A glutamate sits in a loop of the DUF695 domain-containing protein from Hymenobacter, offering its carboxylate to nearby hydrogen-bond donors. That protein is our target, and the binder is a nanobody. All structures and effects on binding here come from a prediction model, so they are informed guesses rather than measurements.

Target sequence: MKYICKLFLLLLLPLSSCFWGSEFEEKHITGKYYTSGYEHWQQPMSAVYLYFKETDDEVSEALIPEMLEAVGANERNIVLKGFGENHYYIARIVSDADRNTARKNILGPLDKSTFYQKLRQMNGDTALCFTHHYQML

Starting nanobody: QVQLQESGGGLVQAGGSLRLSCAASGTTLSDYTVGWYRQAPGKEREFVATIFSTGSTSYADSVKGRFTISRDNAKNTVYLQMNSLKPEDTAVYYCAVLDFRKKPRLYWGQGTQVTVSS

Predicted starting complex, target first:
């Protein structure tokens, strides 16, 4: 809707600040796991997916099937939340493995109660929590 | 230039079936992750189903056993077969393509309305 605001701002200068857009960013998690998505000024990242790089130059398909709402990690596991109810995943961290092996070590989607039950059973550690939060659009 | 066109939405009674299509131009869908998302009024958009480039599929728990995602490479089209539809399946359904050839890029279709009446 919004072109009237641009017209007035063109006359006064700070129009360029209104056009600062998102930037594509990769964020390392651990080992060969990373997320990528779009950074926004003063807002959460958007369109964030989990990836596994076998080499530094590789661009590859996302590791889980959906965009992430939240991520957390410790030395053993990555926890992942997709958008909507009951979209939880647990990725057991693998080293010296290929992407197919990494994908096979992901459990989900799980409902919330099953997610926390499984996490407790897998490593007995409930300290792992979601530390990064994202938006879809 | 990637363009996605959803089709196949409409009004259907509960228990009925619909098949949604996502046709692409400007790219080859068989090389990418293709997903379906949906958004009901007043709710956030949520994941429904994904087909990976390998042909492997994954589904949200709310649709498992009722919905099937598939791909026809000859027609460069991805389908969502929706069976045993419920009123809570009412939403705008969006096709999404994750193009990862250089750096990941996400493309959305314009959406197709699905309305399930009792």
């Amino acid at each position: 809707m919004k072109y009237i605001c641009k017209l007035f701002l063109l006359l006064l200068l700070p129009l360029s600040s209104c056009f600062w857009g998102s930037e594509f960013e990769e964020k390392h998690i651990t080992g060969k796991y990373y997320t990528s998505g779009y950074e926004h000024w003063q807002q959460p990242m958007s369109a964030v997916y989990l990836y596994f790089k076998e080499t530094d130059d590789e661009v590859s398909e996302a590791l889980i099937p959906e965009m992430l709402e939240a991520v957390g990690a410790n030395e053993r596991n990555i926890v992942l939340k997709g958008f909507g109810e009951n979209h939880y995943y647990i990725a057991r961290i693998v080293s010296d493995a290929d992407r197919n092996t990494a994908r096979k070590n992901i459990l989900g989607p799980l409902d919330k109660s099953t997610f926390y039950q499984k996490l407790r059973q897998m490593n007995g550690d409930t300290a792992l929590c979601f530390t990064h939060h994202y938006q879809m659009l | 230039q990637v363009q996605l066109q959803e089709s196949g939405g409409g009004l259907v009674q509960a228990g009925g079936s619909l098949r949604l299509s996502c046709a692409a131009s400007g790219t080859t869908l068989s090389d990418y992750t293709v997903g379906w998302y949906r958004q009901a009024p007043g709710k956030e958009r949520e994941f429904v189903a994904t087909i990976f480039s390998t042909g492997s599929t994954s589904y949200a728990d709310s649709v498992k056993g009722r919905f099937t995602i598939s791909r026809d490479n000859a027609k460069n089209t991805v389908y969502l077969q929706m069976n045993s539809l419920k009123p809570e399946d009412t939403a705008v359904y969006y096709c999404a393509v994750l193009d990862f050839r250089k750096k990941p890029r996400l493309y959305w279709g314009q959406g197709t309305q699905v309305t399930v009446s009792s």

Numbering runs sequentially along each chain, following no antibody scheme. The glutamate is target Glu61, initially hydrogen-bonded to binder Thr33 in CDR1 and Ser53 in CDR2. Other CDR2 residues gather around target Pro65, CDR3 reaches target Phe24, Tyr49 and Tyr51, and the framework meets target Met67, Met136 and Leu137. Each mutant is built on and compared with the incumbent, the best design so far.

## Mutant 1

Is the Tyr32Asn, Ser56Trp mutant predicted to bind more strongly than the starting design?

Result: Yes, and it becomes the incumbent. Position 32 only grazes target Glu61 before and after. In CDR2, Ser56 has no lasting partner, whereas tryptophan reaches target Arg103. An aromatic ring suits an arginine, though neither mutation is tested alone.

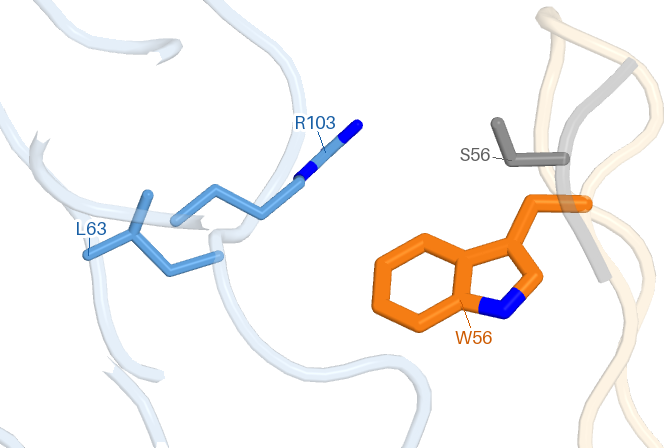
Ser56Trp with target Leu63 and Arg103; the old side chain is gray, the new one orange and the target's residues blue. Throughout, dashed lines are the polar contacts of just the one model drawn; some don't hold up in repeat predictions, and the text doesn't count them.

## Mutant 2

Are Thr50Ile and Thr54Tyr bad news for predicted binding?

Result: Yes, it suffers badly, and the mutant cannot be placed reliably. In the incumbent's CDR2, Thr50 hydrogen-bonds to the backbone of target Pro65, while Thr54 skims target Glu61. Isoleucine lacks a hydroxyl and tyrosine adds bulk, so either could be responsible.

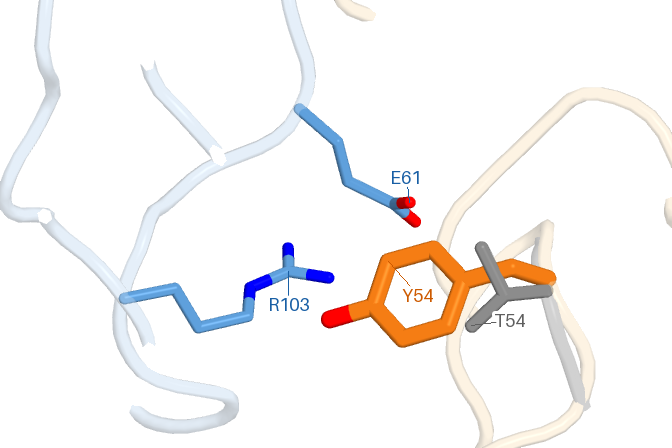
Thr54Tyr, laid onto the incumbent's pose, with target Glu61 and Arg103.

## Mutant 3

How does Pro104Gln compare with the incumbent in predicted affinity?

Result: It falls far short. Like the CDR3 proline, glutamine lies against target Phe24 and Tyr51, and it adds a hydrogen bond to target Ser36. Elsewhere, the binder gains contacts with target Ala62 and His87. These contacts do not explain the drop.

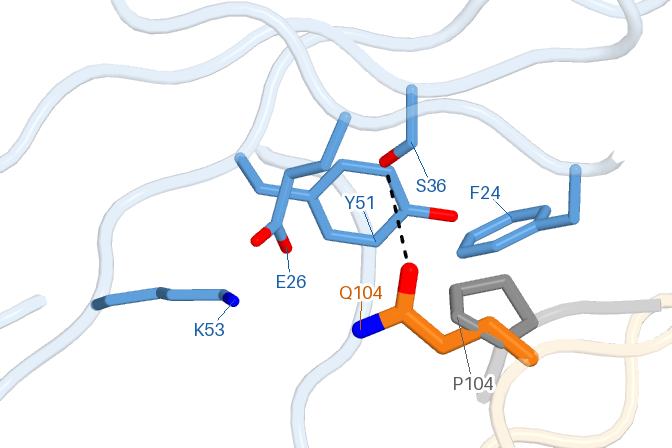
Pro104Gln with target Phe24, Glu26, Ser36, Tyr51 and Lys53.

## Mutant 4

Do Tyr59Arg and Leu106Ala raise predicted binding?

Result: They don't; they lower it sharply, leaving the pose uncertain. Tyr59 in CDR2 has no stable contact to lose, but Leu106 in CDR3 rests on target Met67 and bonds through its backbone to target Tyr38. Shortening it may sacrifice hydrophobic packing, although the new arginine could also hurt.

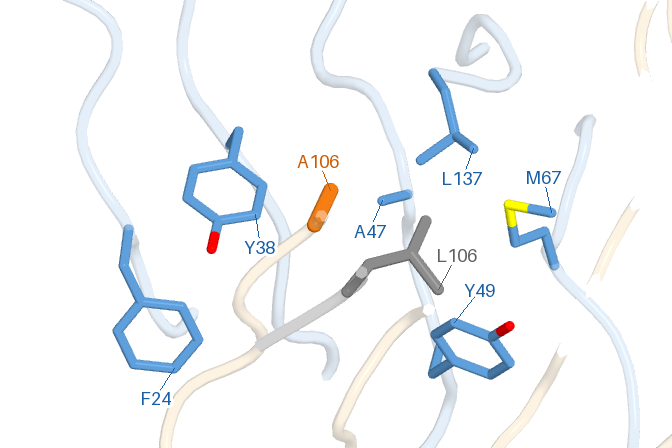
Leu106Ala with target Phe24, Tyr38, Ala47, Tyr49, Met67 and Leu137.

## Mutant 5

If the binder carried Thr33Pro and Trp56Ser, would its modelled binding get stronger?

Result: No, it would weaken greatly, and no dependable pose emerges. Binder Thr33 engages target Glu61 with both backbone and side chain, and proline has neither an amide hydrogen nor a hydroxyl to offer. Reverting position 56 also removes the ring beside target Arg103. Both losses plausibly matter.

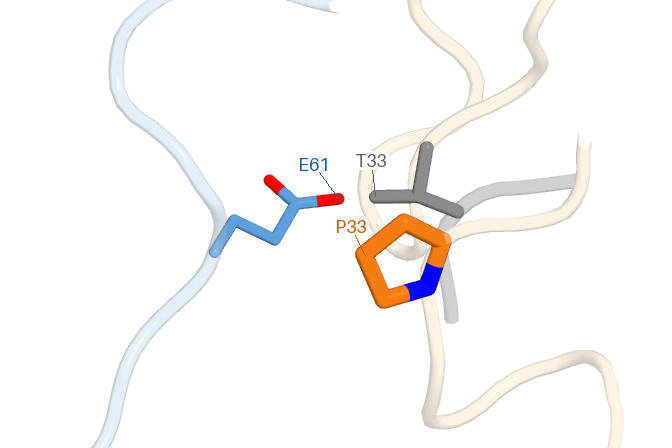
Thr33Pro with target Glu61.

## Mutant 6

After Ser58Ala, how well is the nanobody expected to bind?

Result: Probably better than before, so the alanine stays. This CDR2 position touches target Pro65 either way, and the contacts show no clear cause. Perhaps a methyl group suits the nonpolar proline ring better than a hydroxyl does.

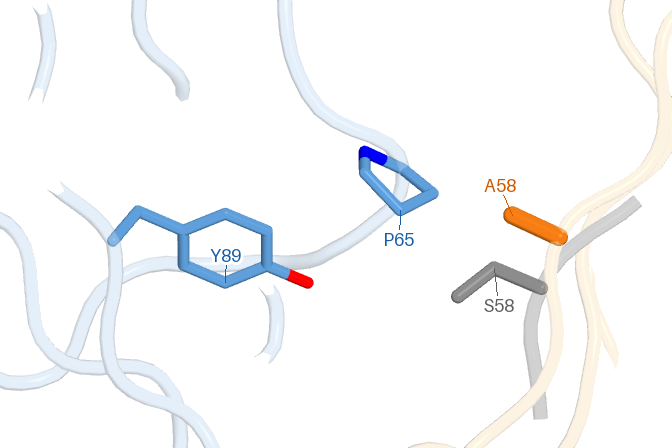
Ser58Ala with target Pro65 and Tyr89.

## Mutant 7

Is the Phe52Leu, Pro104Gln mutant a stronger predicted binder than the incumbent?

Result: Yes, stronger, and both mutations carry forward. In CDR2, Leu52 keeps target Glu61 and Pro65 and adds Ile64. Binder Gln104 trades packing against target Phe24 and Tyr51 for a backbone hydrogen bond to Tyr38. The pose shifts, bringing binder Trp56 onto target Ile64 and Pro65. Binder Tyr37 loses its bond to target Met67, while binder Glu44 escapes the like charge of target Glu69.

Pro104Gln alone fares badly in mutant 3, so either the leucine outweighs it or its effect depends on the new setting.

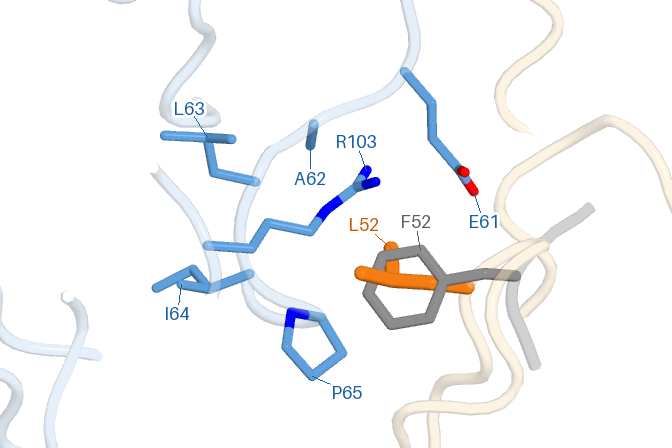
Phe52Leu with target Glu61, Ile64, Pro65 and Arg103.

## Mutant 8

Do Leu52Lys and Ser53Asn spell trouble for predicted binding?

Result: Yes, serious trouble, with no trustworthy pose. Lysine would bring a charge to where leucine meets the target's nonpolar Ile64 and Pro65. Asparagine replaces the serine hydroxyl that bonds to target Glu61. Either might disrupt CDR2's fit.

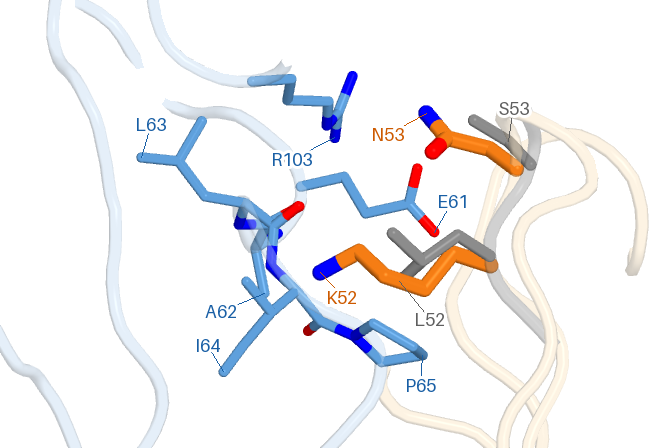
Leu52Lys and Ser53Asn, laid onto the incumbent's pose, with target Glu61, Ile64, Pro65 and Arg103.

## Mutant 9

Where does Phe100Tyr stand against the incumbent in computed affinity?

Result: It matches closely, and the incumbent keeps its place. Either CDR3 ring lies along target Val59, Ser60 and Glu61, so the extra hydroxyl seems to add little. Binder Gln104 loses its backbone bond to target Tyr38 at no evident net cost.

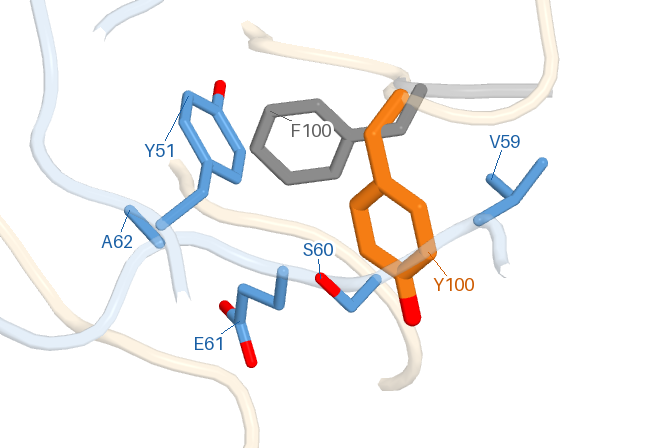
Phe100Tyr with target Tyr51, Val59, Ser60 and Glu61.

## Mutant 10

Does pairing Thr50Ile with Leu52Tyr raise modelled binding?

Result: It doesn't; it lowers it greatly. The nanobody adopts a different pose, with position 50 moving from target Pro65 to Met67. Binder Tyr52 gives up target Glu61 and Ile64, touches Pro65 and Glu66, and bonds to the Met67 backbone. The larger pair may not fit the earlier arrangement.

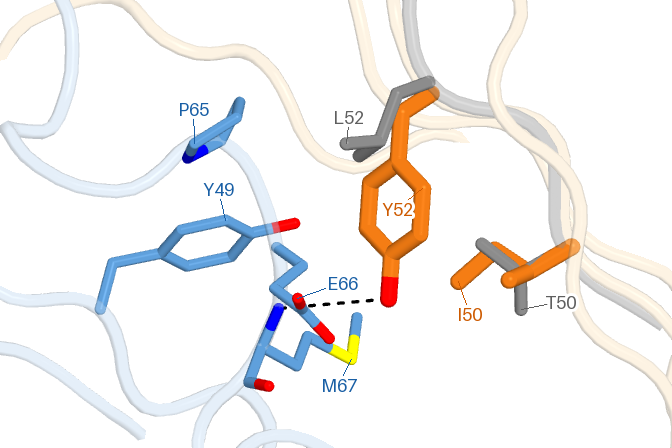
Leu52Tyr and Thr50Ile, with the old binder laid onto the new pose, beside target Tyr49, Pro65, Glu66 and Met67.

## Mutant 11

With Leu52Phe and Arg105Ile, would predicted binding get stronger?

Result: No, it would be much weaker, with the pose unresolved. Arg105 in CDR3 leans on target Phe24, which a short, branched isoleucine may not reach. Phenylalanine at 52 serves earlier incumbents but might suit the shifted pose less well. The two effects cannot be separated.

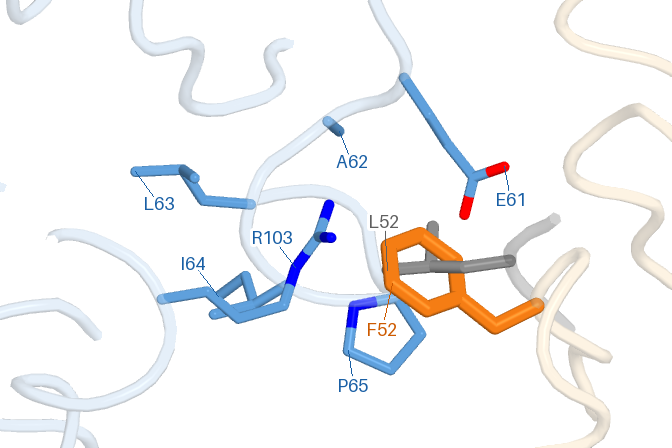
Leu52Phe with target Glu61, Ile64, Pro65 and Arg103.

## Mutant 12

After Thr50Ser and Leu98Val, what binding should we expect?

Result: Probably better than before, making this the new incumbent. Binder Ser50 stays against target Pro65 and recovers the hydrogen bond to its backbone, which threonine makes in earlier designs. Val98 in CDR3 retains target Tyr49. Binder Gln104 exchanges its bond to target Tyr38 for packing against Phe24, Tyr51 and Val59. Smaller side chains may let the loops settle, but the credit belongs to the pair.

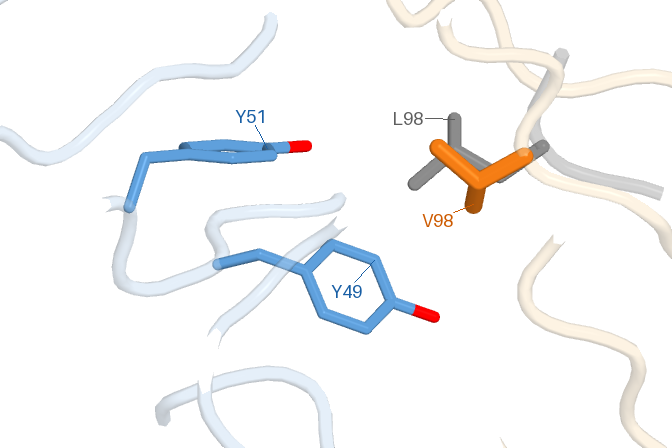
Leu98Val with target Tyr49 and Tyr51.

## Mutant 13

Is the Thr54Arg mutant predicted to bind more tightly than the incumbent?

Result: No, more weakly. Binder Thr54 now contacts target Arg103. Arginine keeps that contact and adds a hydrogen bond to target Asn100, but it puts positive charges close together. Repulsion probably outweighs the new bond.

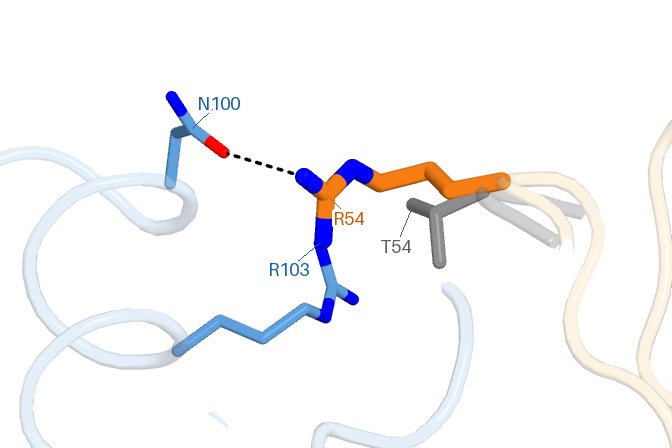
Thr54Arg with target Asn100 and Arg103.

## Mutant 14

Are Thr33Ile and Leu106Gly bad news for computed binding?

Result: Yes, it suffers. Binder Ile33 touches target Tyr49, Glu61 and Pro65 but loses threonine's hydrogen bonds to the glutamate. Gly106 lets go of target Tyr38 and Met67, and framework Tyr37 and Arg45 lose packing too. New contacts, including binder Phe100 against target Tyr49 and Tyr51, apparently cannot compensate.

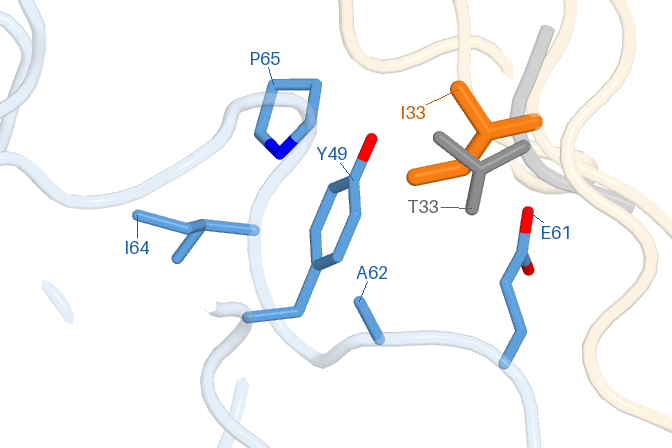
Thr33Ile with target Tyr49, Glu61 and Pro65.

## Mutant 15

How does the Trp56Asn, Phe100Gln mutant compare in predicted affinity?

Result: It falls far below the incumbent. Binder Trp56 now spans target Ile64, Pro65, Tyr89 and Ile106, whereas asparagine merely brushes Pro65 and Arg103. Binder Gln100 keeps target Ser60 and Glu61 and bonds to the latter's backbone. Lost hydrophobic coverage is a likely cause, though both rings disappear together.

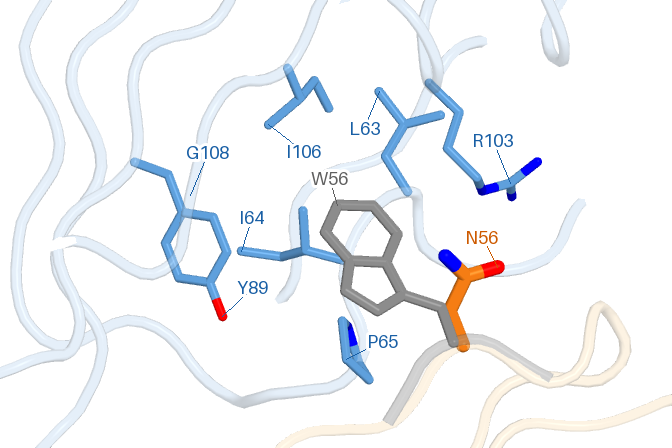
Trp56Asn with target Ile64, Pro65, Tyr89, Arg103 and Ile106.

## Mutant 16

Do Leu52Phe and Ser53Tyr raise predicted binding?

Result: They don't; it drops steeply, and no convincing pose is found. Binder Ser53 holds target Glu61 at short range, a geometry tyrosine's distant hydroxyl is unlikely to reproduce. Adjacent aromatic rings may also crowd the target loop where Leu52 sits.

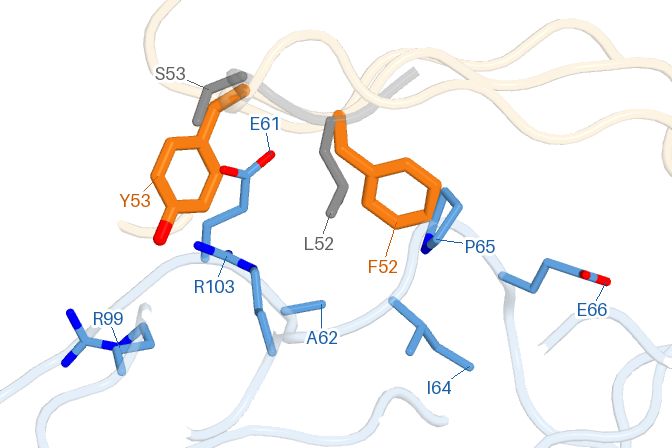
Leu52Phe and Ser53Tyr, laid onto the incumbent's pose, with target Glu61, Ile64, Pro65 and Arg103.

## What the target wants

The best design is mutant 12, predicted to bind far better than the start. It carries Tyr32Asn, Thr50Ser, Phe52Leu, Ser56Trp, Ser58Ala, Leu98Val and Pro104Gln.

Final nanobody: QVQLQESGGGLVQAGGSLRLSCAASGTTLSDNTVGWYRQAPGKEREFVASILSTGWTAYADSVKGRFTISRDNAKNTVYLQMNSLKPEDTAVYYCAVVDFRKKQRLYWGQGTQVTVSS

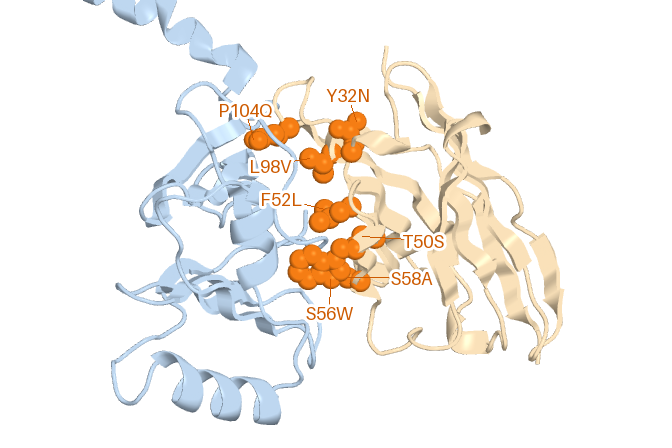
The final complex, with the target pale blue, the binder pale orange and the side chains that differ from the start as orange spheres.

The predictions favor small hydroxyl-bearing residues at binder positions 33 and 53 to hold target Glu61, and at 50 to reach the backbone of target Pro65. Around target Ile64 and Pro65, they favor nonpolar binder side chains of fitting size: leucine at 52, tryptophan at 56 and alanine at 58, the only gain traced to a single mutation.

In CDR3, valine at 98 and leucine at 106 cover target Tyr49 and Met67, either phenylalanine or tyrosine serves at 100, and glutamine at 104 succeeds only alongside other changes. Framework Tyr37, Arg45 and Trp108 together cover target Met67, Met136 and Leu137.

The predictions discourage a positive charge at binder position 54, beside target Arg103. With less certainty, because those mutations come in pairs, they also discourage added bulk at 50 and 53, lysine or a new ring in place of Leu52, removing the hydrogen-bond donors at 33, and shrinking 56 or 106.